# Designing a minibinder against a DUF3859 domain-containing protein

The target is a DUF3859 domain-containing protein from Roseobacteraceae.

Target sequence: MRLCCFILMSALVATHAQAQQSPVEMLDFGVICDVETNGQIDAPETASGVLNLIDQNREIDVTTTEVPAHLGLSFGLRTRMQPDTSMRGLRMVVTHPPMGPNNITRQSWAAPMAAGQTGVNLYTFDNKHELVKGIWRFQLMFSDAVLLEKVFEVLPKGTVPAVQHTCLGQSLTS

Starting binder: MKFTKEDIKQRDFPDGYPLLFEFKGQKFLFFAAKNEKGEKVFKLYNVTKDEAPPKTFTEKEYREFIEKFFPELLNQ

The predicted pose of the binder on its target:
């Protein structure tokens, strides 16, 4: 009788705990060594004013939050819209330390995903002035609501062994 | 959780959908989905806390929610 009461109390607690279903999920994050781009669109809220179009099925090469400041490297998020779910107005917002002559600290672009679609949203270091070290925050947003967030640290060139080995063919020496 | 008109505030309703609103310092998002029968439904997501809101809304229930708390949106 006492054992049955404990089992029943545990079952009741379990039945009251339900996780809600977010419309989007984070699949992965990290560095992509290089990406092929196929066209571009206007993205007026970015430093360059354009968004390079990439394969939305591209996988992450190095799962990491530590990103070396190397020209040509890309980093960011892989996400997915839930199946049978519809939501418009999604944006990727990236904040970072002051960049370029205008000291911008925030960039954003439209990040649409159809039902069940994978999305890949990356920042690529295209120019030397973009190699800003410090905290970079990626937020998938609707209006002012943050649905997903990942924080990266951009570190000095040559200081992230996993990326150096995988993307740049470098071995670290003591 | 029971919503009250005094404590509920619209945050965003772009292009008529989705609906973002605030209640007692928490952000809530209604987004469209399809149920197992392929019918359009609206799911309520608490952006601020990872606690389940009460349920999935039928299209009628969602309209009734809008009529009760955000009637101004029905005339747009």
């Amino acid at each position: 009788m006492r054992l049955c009461c404990f089992i029943l109390m545990s079952a009741l607690v379990a039945t009251h705990a339900q996780a809600q279903q977010s419309p989007v999920e984070m699949l992965d994050f990290g560095v992509i060594c290089d990406v092929e781009t196929n066209g571009q669109i206007d993205a007026p809220e970015t430093a360059s004013g354009v968004l390079n179009l990439i394969d939305q099925n591209r996988e992450i090469d190095v799962t990491t939050t530590e990103v070396p400041a190397h020209l040509g490297l890309s980093f960011g998020l892989r996400t997915r819209m839930q199946p049978d779910t519809s939501m418009r107005g999604l944006r990727m917002v990236v904040t970072h330390p002051p960049m370029g002559p205008n000291n911008i600290t925030r960039q954003s672009w439209a990040a649409p995903m159809a039902a069940g679609q994978t999305g890949v949203n990356l920042y690529t270091f295209d120019n030397k002035h973009e190699l800003v070290k410090g905290i970079w925050r990626f937020q998938l947003m609707f209006s002012d609501a943050v649905l997903l967030e990942k924080v990266f640290e951009v570190l000095p060139k040559g200081t992230v062994p996993a990326v150096q080995h995988t993307c740049l063919g470098q071995s670290l020496t003591s | 959780m029971k919503f009250t008109k005094e404590d509920i505030k619209q945050r965003d309703f772009p292009d008529g959908y989705p609906l973002l609103f605030e209640f007692k310092g928490q952000k809530f998002l209604f987004f469209a989905a399809k149920n197992e029968k392929g019918e359009k439904v609206f799911k309520l997501y608490n952006v601020t806390k990872d606690e389940a809101p009460p349920k999935t809304f039928t299209e009628k229930e969602y309209r009734e929610f809008i009529e009760k708390f955000f009637p101004e949106l029905l005339n747009q």

All structures and binding effects here are predictions from computer-modelled interfaces, not measurements.

## The binder's loops and second strand

The first mutant combines E51→D and A52→M, in a binder loop where E51 grazes the target's Q20 and A52 grazes its Q18, A19 and Q20. The variant is predicted to bind far less strongly than the starting design, which remains the running best. No reliable pose emerges, and such light original contacts do little to explain why.

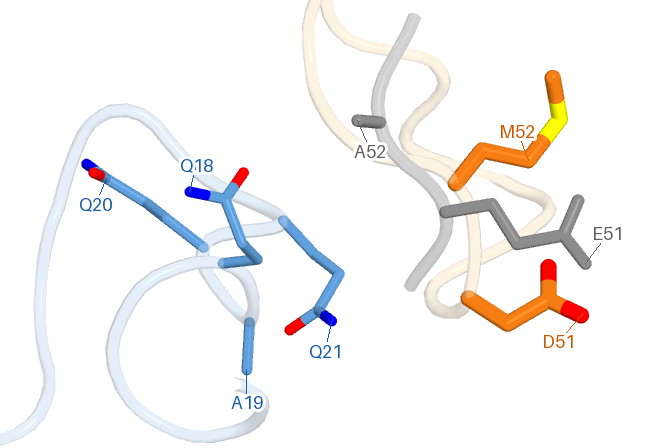
E51→D and A52→M near the target's Q18 to Q21, with old side chains in gray, new ones in orange and target residues in blue. The close-ups each come from a single predicted structure, whose polar contacts are dashed; the discussion ignores those that don't recur across predictions.

Next come R11→K and P14→E, in another loop. R11 forms a salt bridge with the target's D144, and P14 rests on its F142. With these mutations, the target is expected to find the binder a looser partner, so neither is kept. The pose shifts: K11 lies near the like-charged target residue R88, and E14 finds no lasting contact. The binder's G16 and Y17 engage R88, but its K27 loses a salt bridge to D144. Putting a charge against an aromatic ring may be what unsettles the loop.

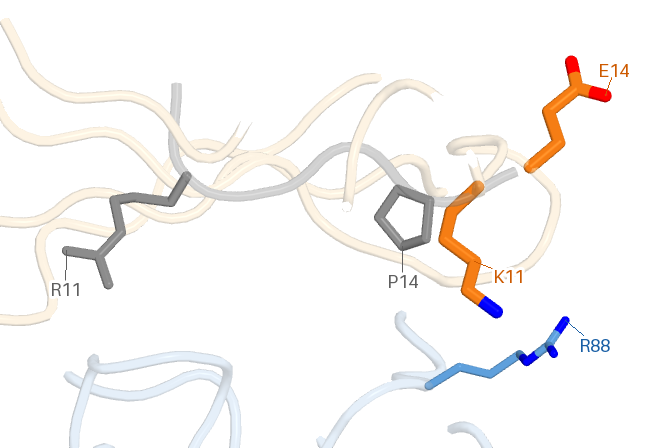
R11→K and P14→E with the target's R88, the old binder overlaid on the new pose.

F31→Y and A32→E change the second strand, where F31 packs against the target's P23 and T85, and A32 makes a backbone hydrogen bond with its S86. Predicted binding stays about level, and the running best is unchanged. Y31 keeps the ring's contacts and adds the target's M87, while the backbone of E32 bonds to T85 instead. The binder's Y45 and N46 let go of the target's Q20, so gains and losses may cancel.

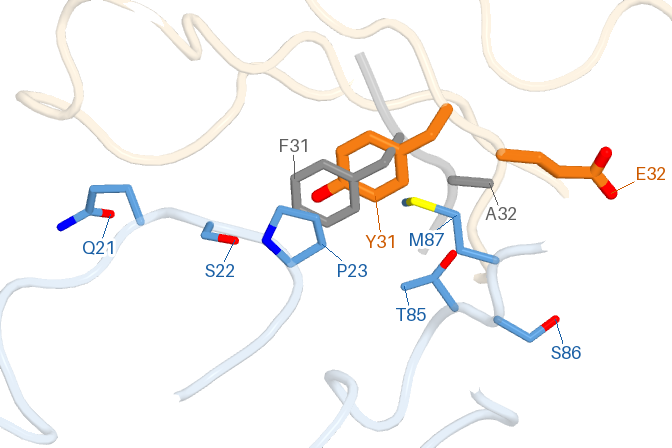
F31→Y and A32→E beside the target's P23, T85, S86 and M87.

On the same strand, L29→Q is paired with A33→S. L29 lies against the target's M87 and F142, while A33 only brushes its D84 and T85. The pair greatly weakens predicted binding and is dropped. The model cannot place this mutant with confidence. A polar amide is a poor match for methionine and phenylalanine, making L29→Q the likelier cause, though it is not tested alone.

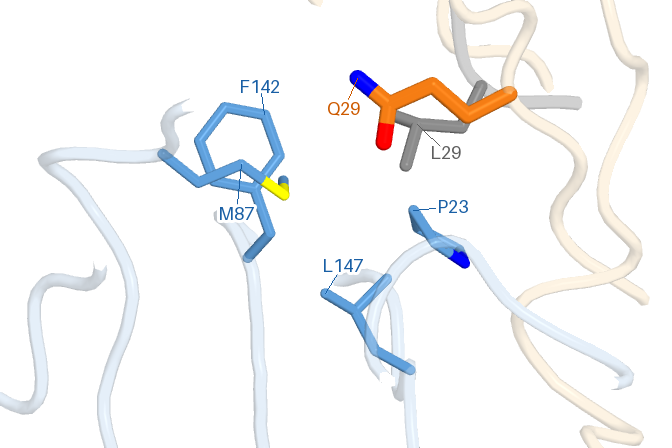
L29→Q among the target's P23, M87, F142 and L147.

## Around the target's Q20, D144 and F142

K49→V and A52→K alter the loop beside the target's Q20, which K49 hydrogen-bonds through its backbone and A52 touches lightly. When they are introduced into the running best, modelled binding declines, and both are set aside. V49 has no stable partner, K52 just reaches the target's Q18, and the binder's Y45 and N46 lose Q20. Valine could make the same backbone bond as lysine, so the loss suggests a change in how the loop sits.

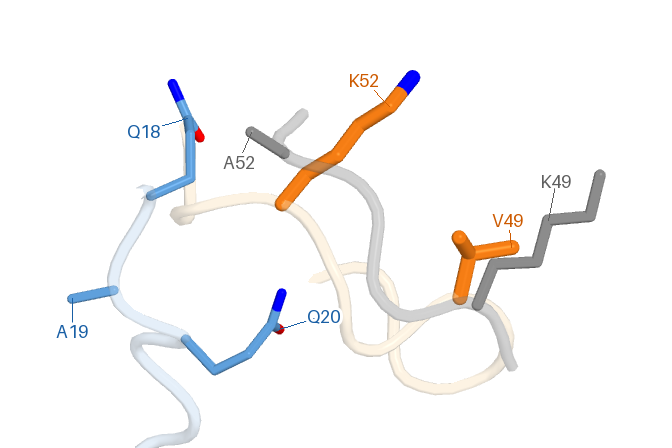
K49→V and A52→K near the target's Q18, A19 and Q20.

R11→E and E51→L replace the binder's salt-bridge partner for the target's D144 and a glutamate that skims its Q20. This variant is computed to bind much more weakly than the running best and is discarded. It has no dependable pose. Glutamate at 11 would turn attraction to D144 into repulsion, although position 51 may share the blame, having also changed in the first mutant.

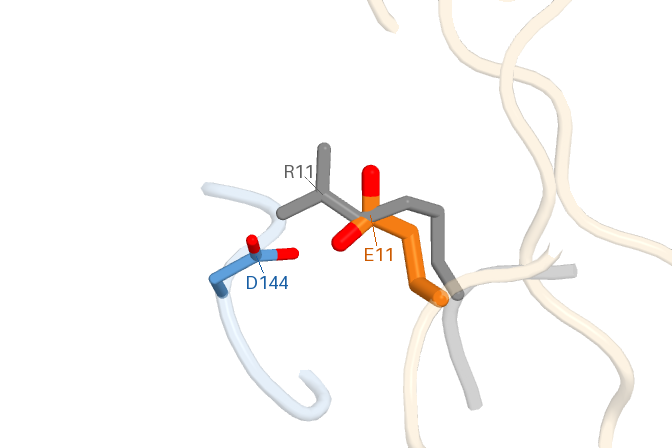
R11→E beside the target's D144, with the variant overlaid on the earlier design's pose.

Another mutant joins P14→A with K34→Y. P14 sits on the target's F142, and K34 pairs backbone to backbone with its D84. The target is predicted to find this version a looser partner, so it goes no further. A14 still meets F142 and Y34 keeps the backbone bond, leaving the drop unexplained by contacts. Both substitutions at 14 remove proline's rigidity, which might matter, but each comes with a second mutation.

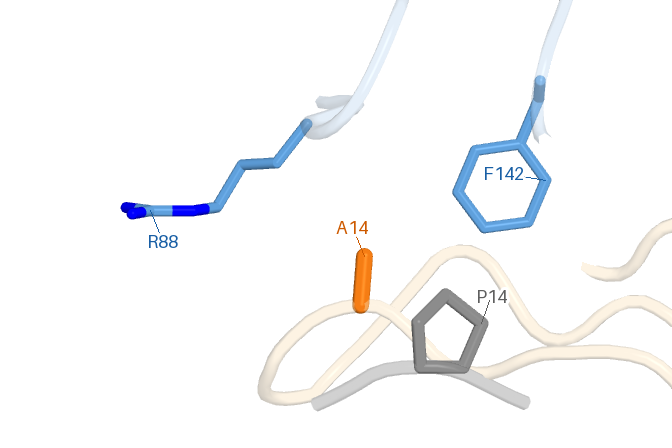
P14→A next to the target's R88 and F142.

## The binder's third strand

K43→F and N46→W bring in aromatic rings where K43 hydrogen-bonds to the target's Q21 and the backbone of N46 bonds to its Q20. Predicted binding drops sharply, and the running best stands. The binder docks differently, with F43 on the target's A145 and W46 holding no consistent contact. Bulky rings probably suit this polar, glutamine-rich stretch poorly.

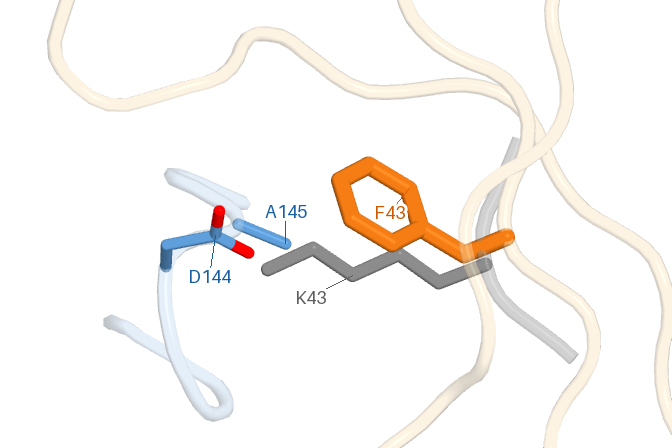
K43→F with the target's D144 and A145, the old binder overlaid on the new pose.

Y45→F removes only the hydroxyl from a ring that lies along the target's Q20, Q21, S22 and P23. It weakens modelled binding and is not adopted. F45 still covers Q21 to P23 but loses Q20, as does the backbone of the binder's N46. The hydroxyl itself has no hydrogen bond to the target in the starting model, so it may help by giving the ring extra reach and a polar tip.

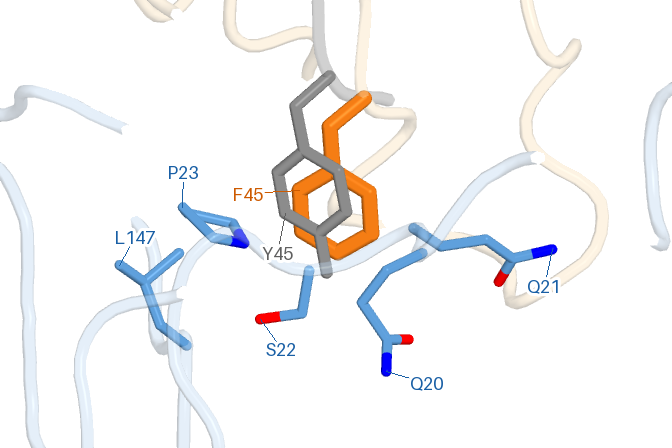
Y45→F alongside the target's Q20 to P23 and L147.

## The loop facing the target's F142

R11→K now appears with D12→G. R11 pairs with the target's D144, while D12 leans on its S143 and hydrogen-bonds to it. When both go into the running best, predicted binding improves, and this mutant becomes the new running best.

K11 preserves the salt bridge, and G12 makes only slight contact with F142 and S143. The binder's F13 now settles against the target's R88, G89 and F142, while P14 leaves F142. Glycine may let the loop bend to present this larger ring, and it also removes a negative charge near D144. Since R11→K appeared earlier with a different partner and the opposite outcome, the glycine is a tempting explanation, but neither mutation is isolated.

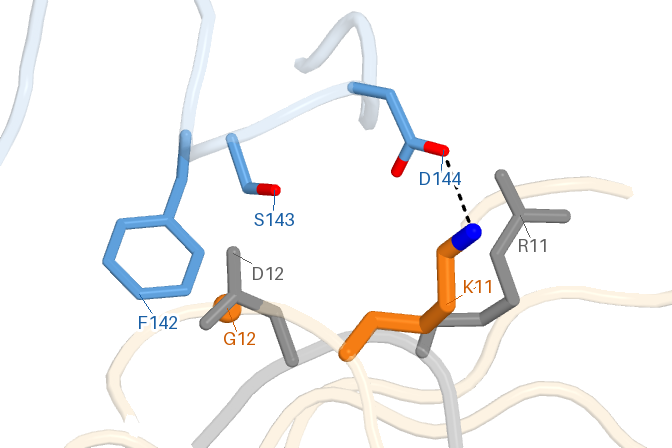
R11→K and D12→G facing the target's F142, S143 and D144.

F13→L swaps that ring, packed on the target's R88, G89 and F142, for a smaller hydrophobic side chain. The variant is expected to bind about as strongly as the running best, which keeps F13. L13 retains only F142, but the binder's K11 now packs against the target's D144 and the backbone of G12 bonds to S143. Hydrophobic cover for F142 seems to matter more than aromaticity.

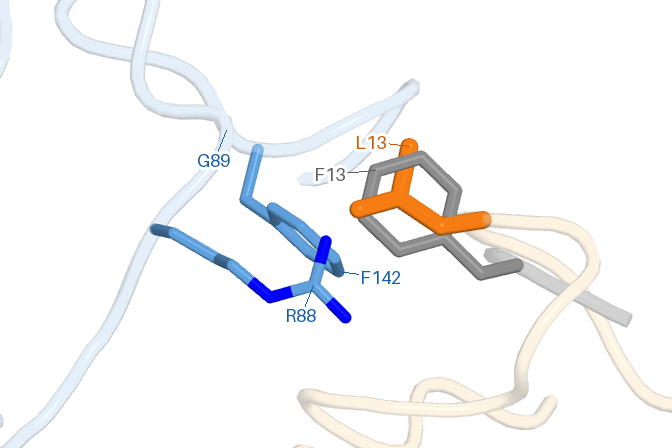
F13→L against the target's R88, G89 and F142.

## The loop facing the target's Q20 and Q21

D50→R reverses the charge of a binder residue that rests against the target's Q20. With it, the target is predicted to find the binder a tighter partner, and R50 joins K11 and G12 in the running best.

R50 hydrogen-bonds to Q20, pairs its backbone with that of Q21, bonds to the backbone of V146, and packs on V146 and L147. Arginine's length and hydrogen-bond donors probably let it link the target's loop to a strand that aspartate cannot reach. Elsewhere, the binder's F31 gains the target's M81 and M87, while Y17 and K34 give up hydrogen bonds to S86 and D84, respectively.

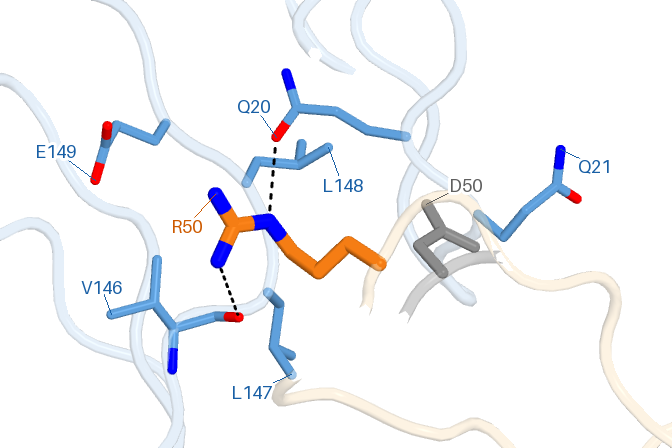
D50→R between the target's Q20 and Q21 and its V146 to E149 strand.

A52→Y enlarges a residue that now only grazes the target's Q21. Predicted binding falls steeply, so alanine stays. Y52 does pack on Q20 and Q21, but the binder's L29 loses the target's P23, F31 loses M81, and A32 loses its bond to T85. A larger residue here may nudge the second strand out of place, so that new contacts come at the cost of more useful ones.

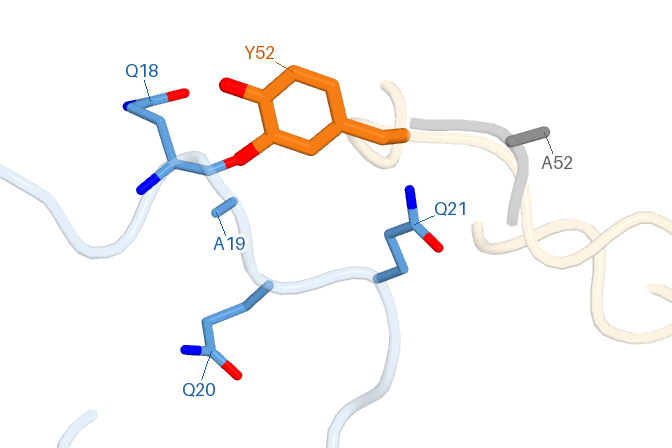
A52→Y beside the target's Q18 to Q21.

L20→F and R50→V are tried together. L20, on the first strand, packs on the target's F142 and A145, while R50 spans its Q20, Q21, V146 and L147. The combination severely weakens predicted binding and is rejected. No trustworthy pose is found. Valine lacks arginine's reach and side-chain hydrogen bonds, and phenylalanine may crowd F142, so either could be responsible.

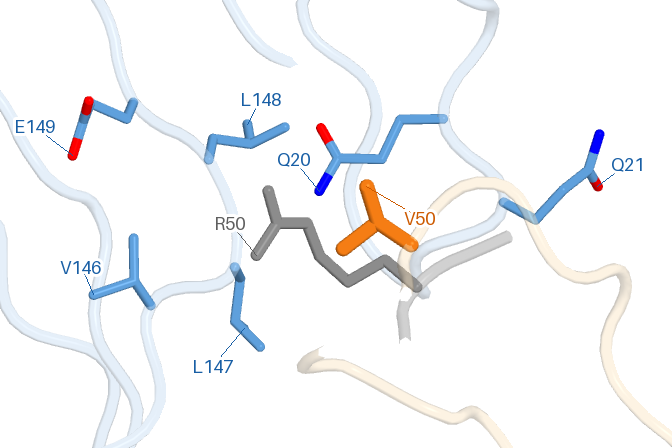
R50→V near the target's Q20, Q21, V146 and L147.

## The binder's P18 and the target's F142

P18→M puts a flexible side chain where a loop proline packs on the target's F142. When it enters the running best, computed binding declines, and proline is retained. M18 touches both M87 and F142, and the binder's P14 returns to F142, but F13 comes away from the target's R88, G89 and F142. Proline probably helps hold the loop in the shape that presents F13.

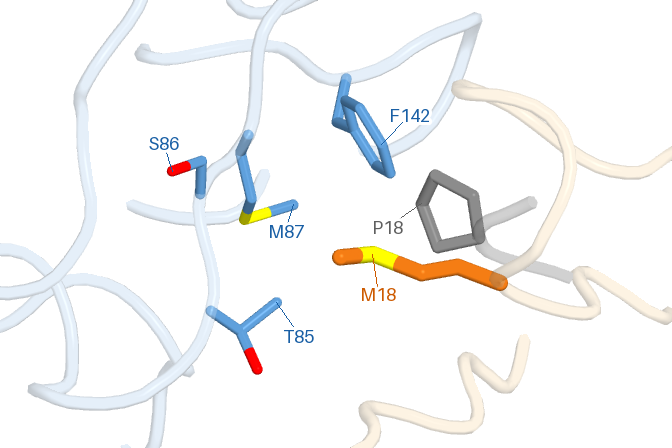
P18→M near the target's T85, S86, M87 and F142.

P18→Q comes with A52→L, changing the proline on the target's F142 and the alanine that skims its Q21. The variant is predicted to bind far less strongly than the running best, and neither mutation is carried forward. Q18 packs on the target's M87 and F142 and bonds to the backbone of R88, while L52 hardly touches Q21. The binder's F13 again loses G89 and F142, and Y17 loses its bond to R88. The costs of removing the proline and enlarging residue 52 may add up.

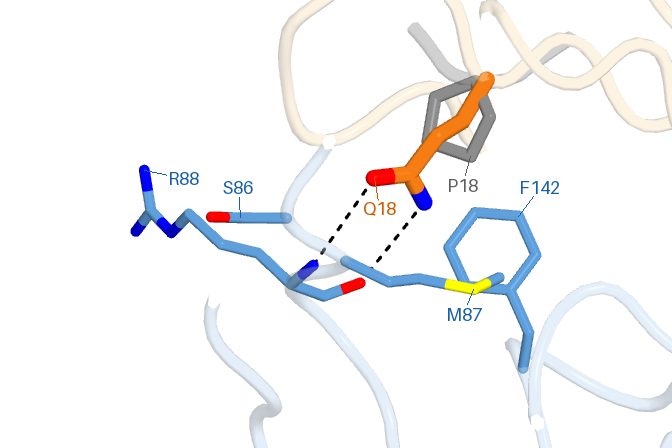
P18→Q near the target's S86, M87, R88 and F142.

## What the target wants from a binder

The best design overall carries R11→K, D12→G and D50→R. It has a confidently modelled interface and is predicted to bind far better than the starting design.

Final binder: MKFTKEDIKQKGFPDGYPLLFEFKGQKFLFFAAKNEKGEKVFKLYNVTKREAPPKTFTEKEYREFIEKFFPELLNQ

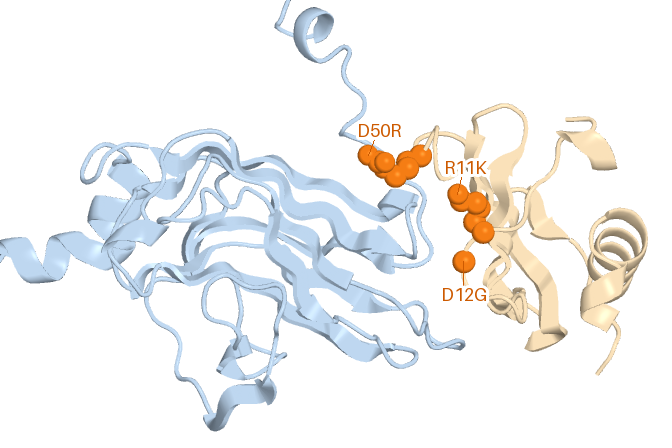
The final complex, with the target in pale blue, the binder in pale orange and side chains that differ from the start as orange spheres.

The predictions favor hydrophobic cover for the target's F142, M87 and P23, supplied by the binder's F13, P18, L20, L29 and F31. Leucine serves about as well at 13, and tyrosine appears tolerated at 31. Around this patch, they favor complementary charges: the binder's K11 and K27 meet the target's D144, and its D15 meets R88. Glycine at 12, tested only alongside K11, and proline at 18 seem to shape that loop.

Along the target's Q20 to P23, the models prefer tyrosine to phenylalanine at binder position 45. They also favor arginine at 50, long and polar enough to connect Q20 and Q21 with V146 and L147.

The clearest things to avoid, by these predictions, are replacing P18 and enlarging A52, since every mutant that does either fares worse. Paired mutations argue more tentatively against a negative charge at 11, a polar residue at 29, bulky rings at 43 and 46, and changes at 14 or 51.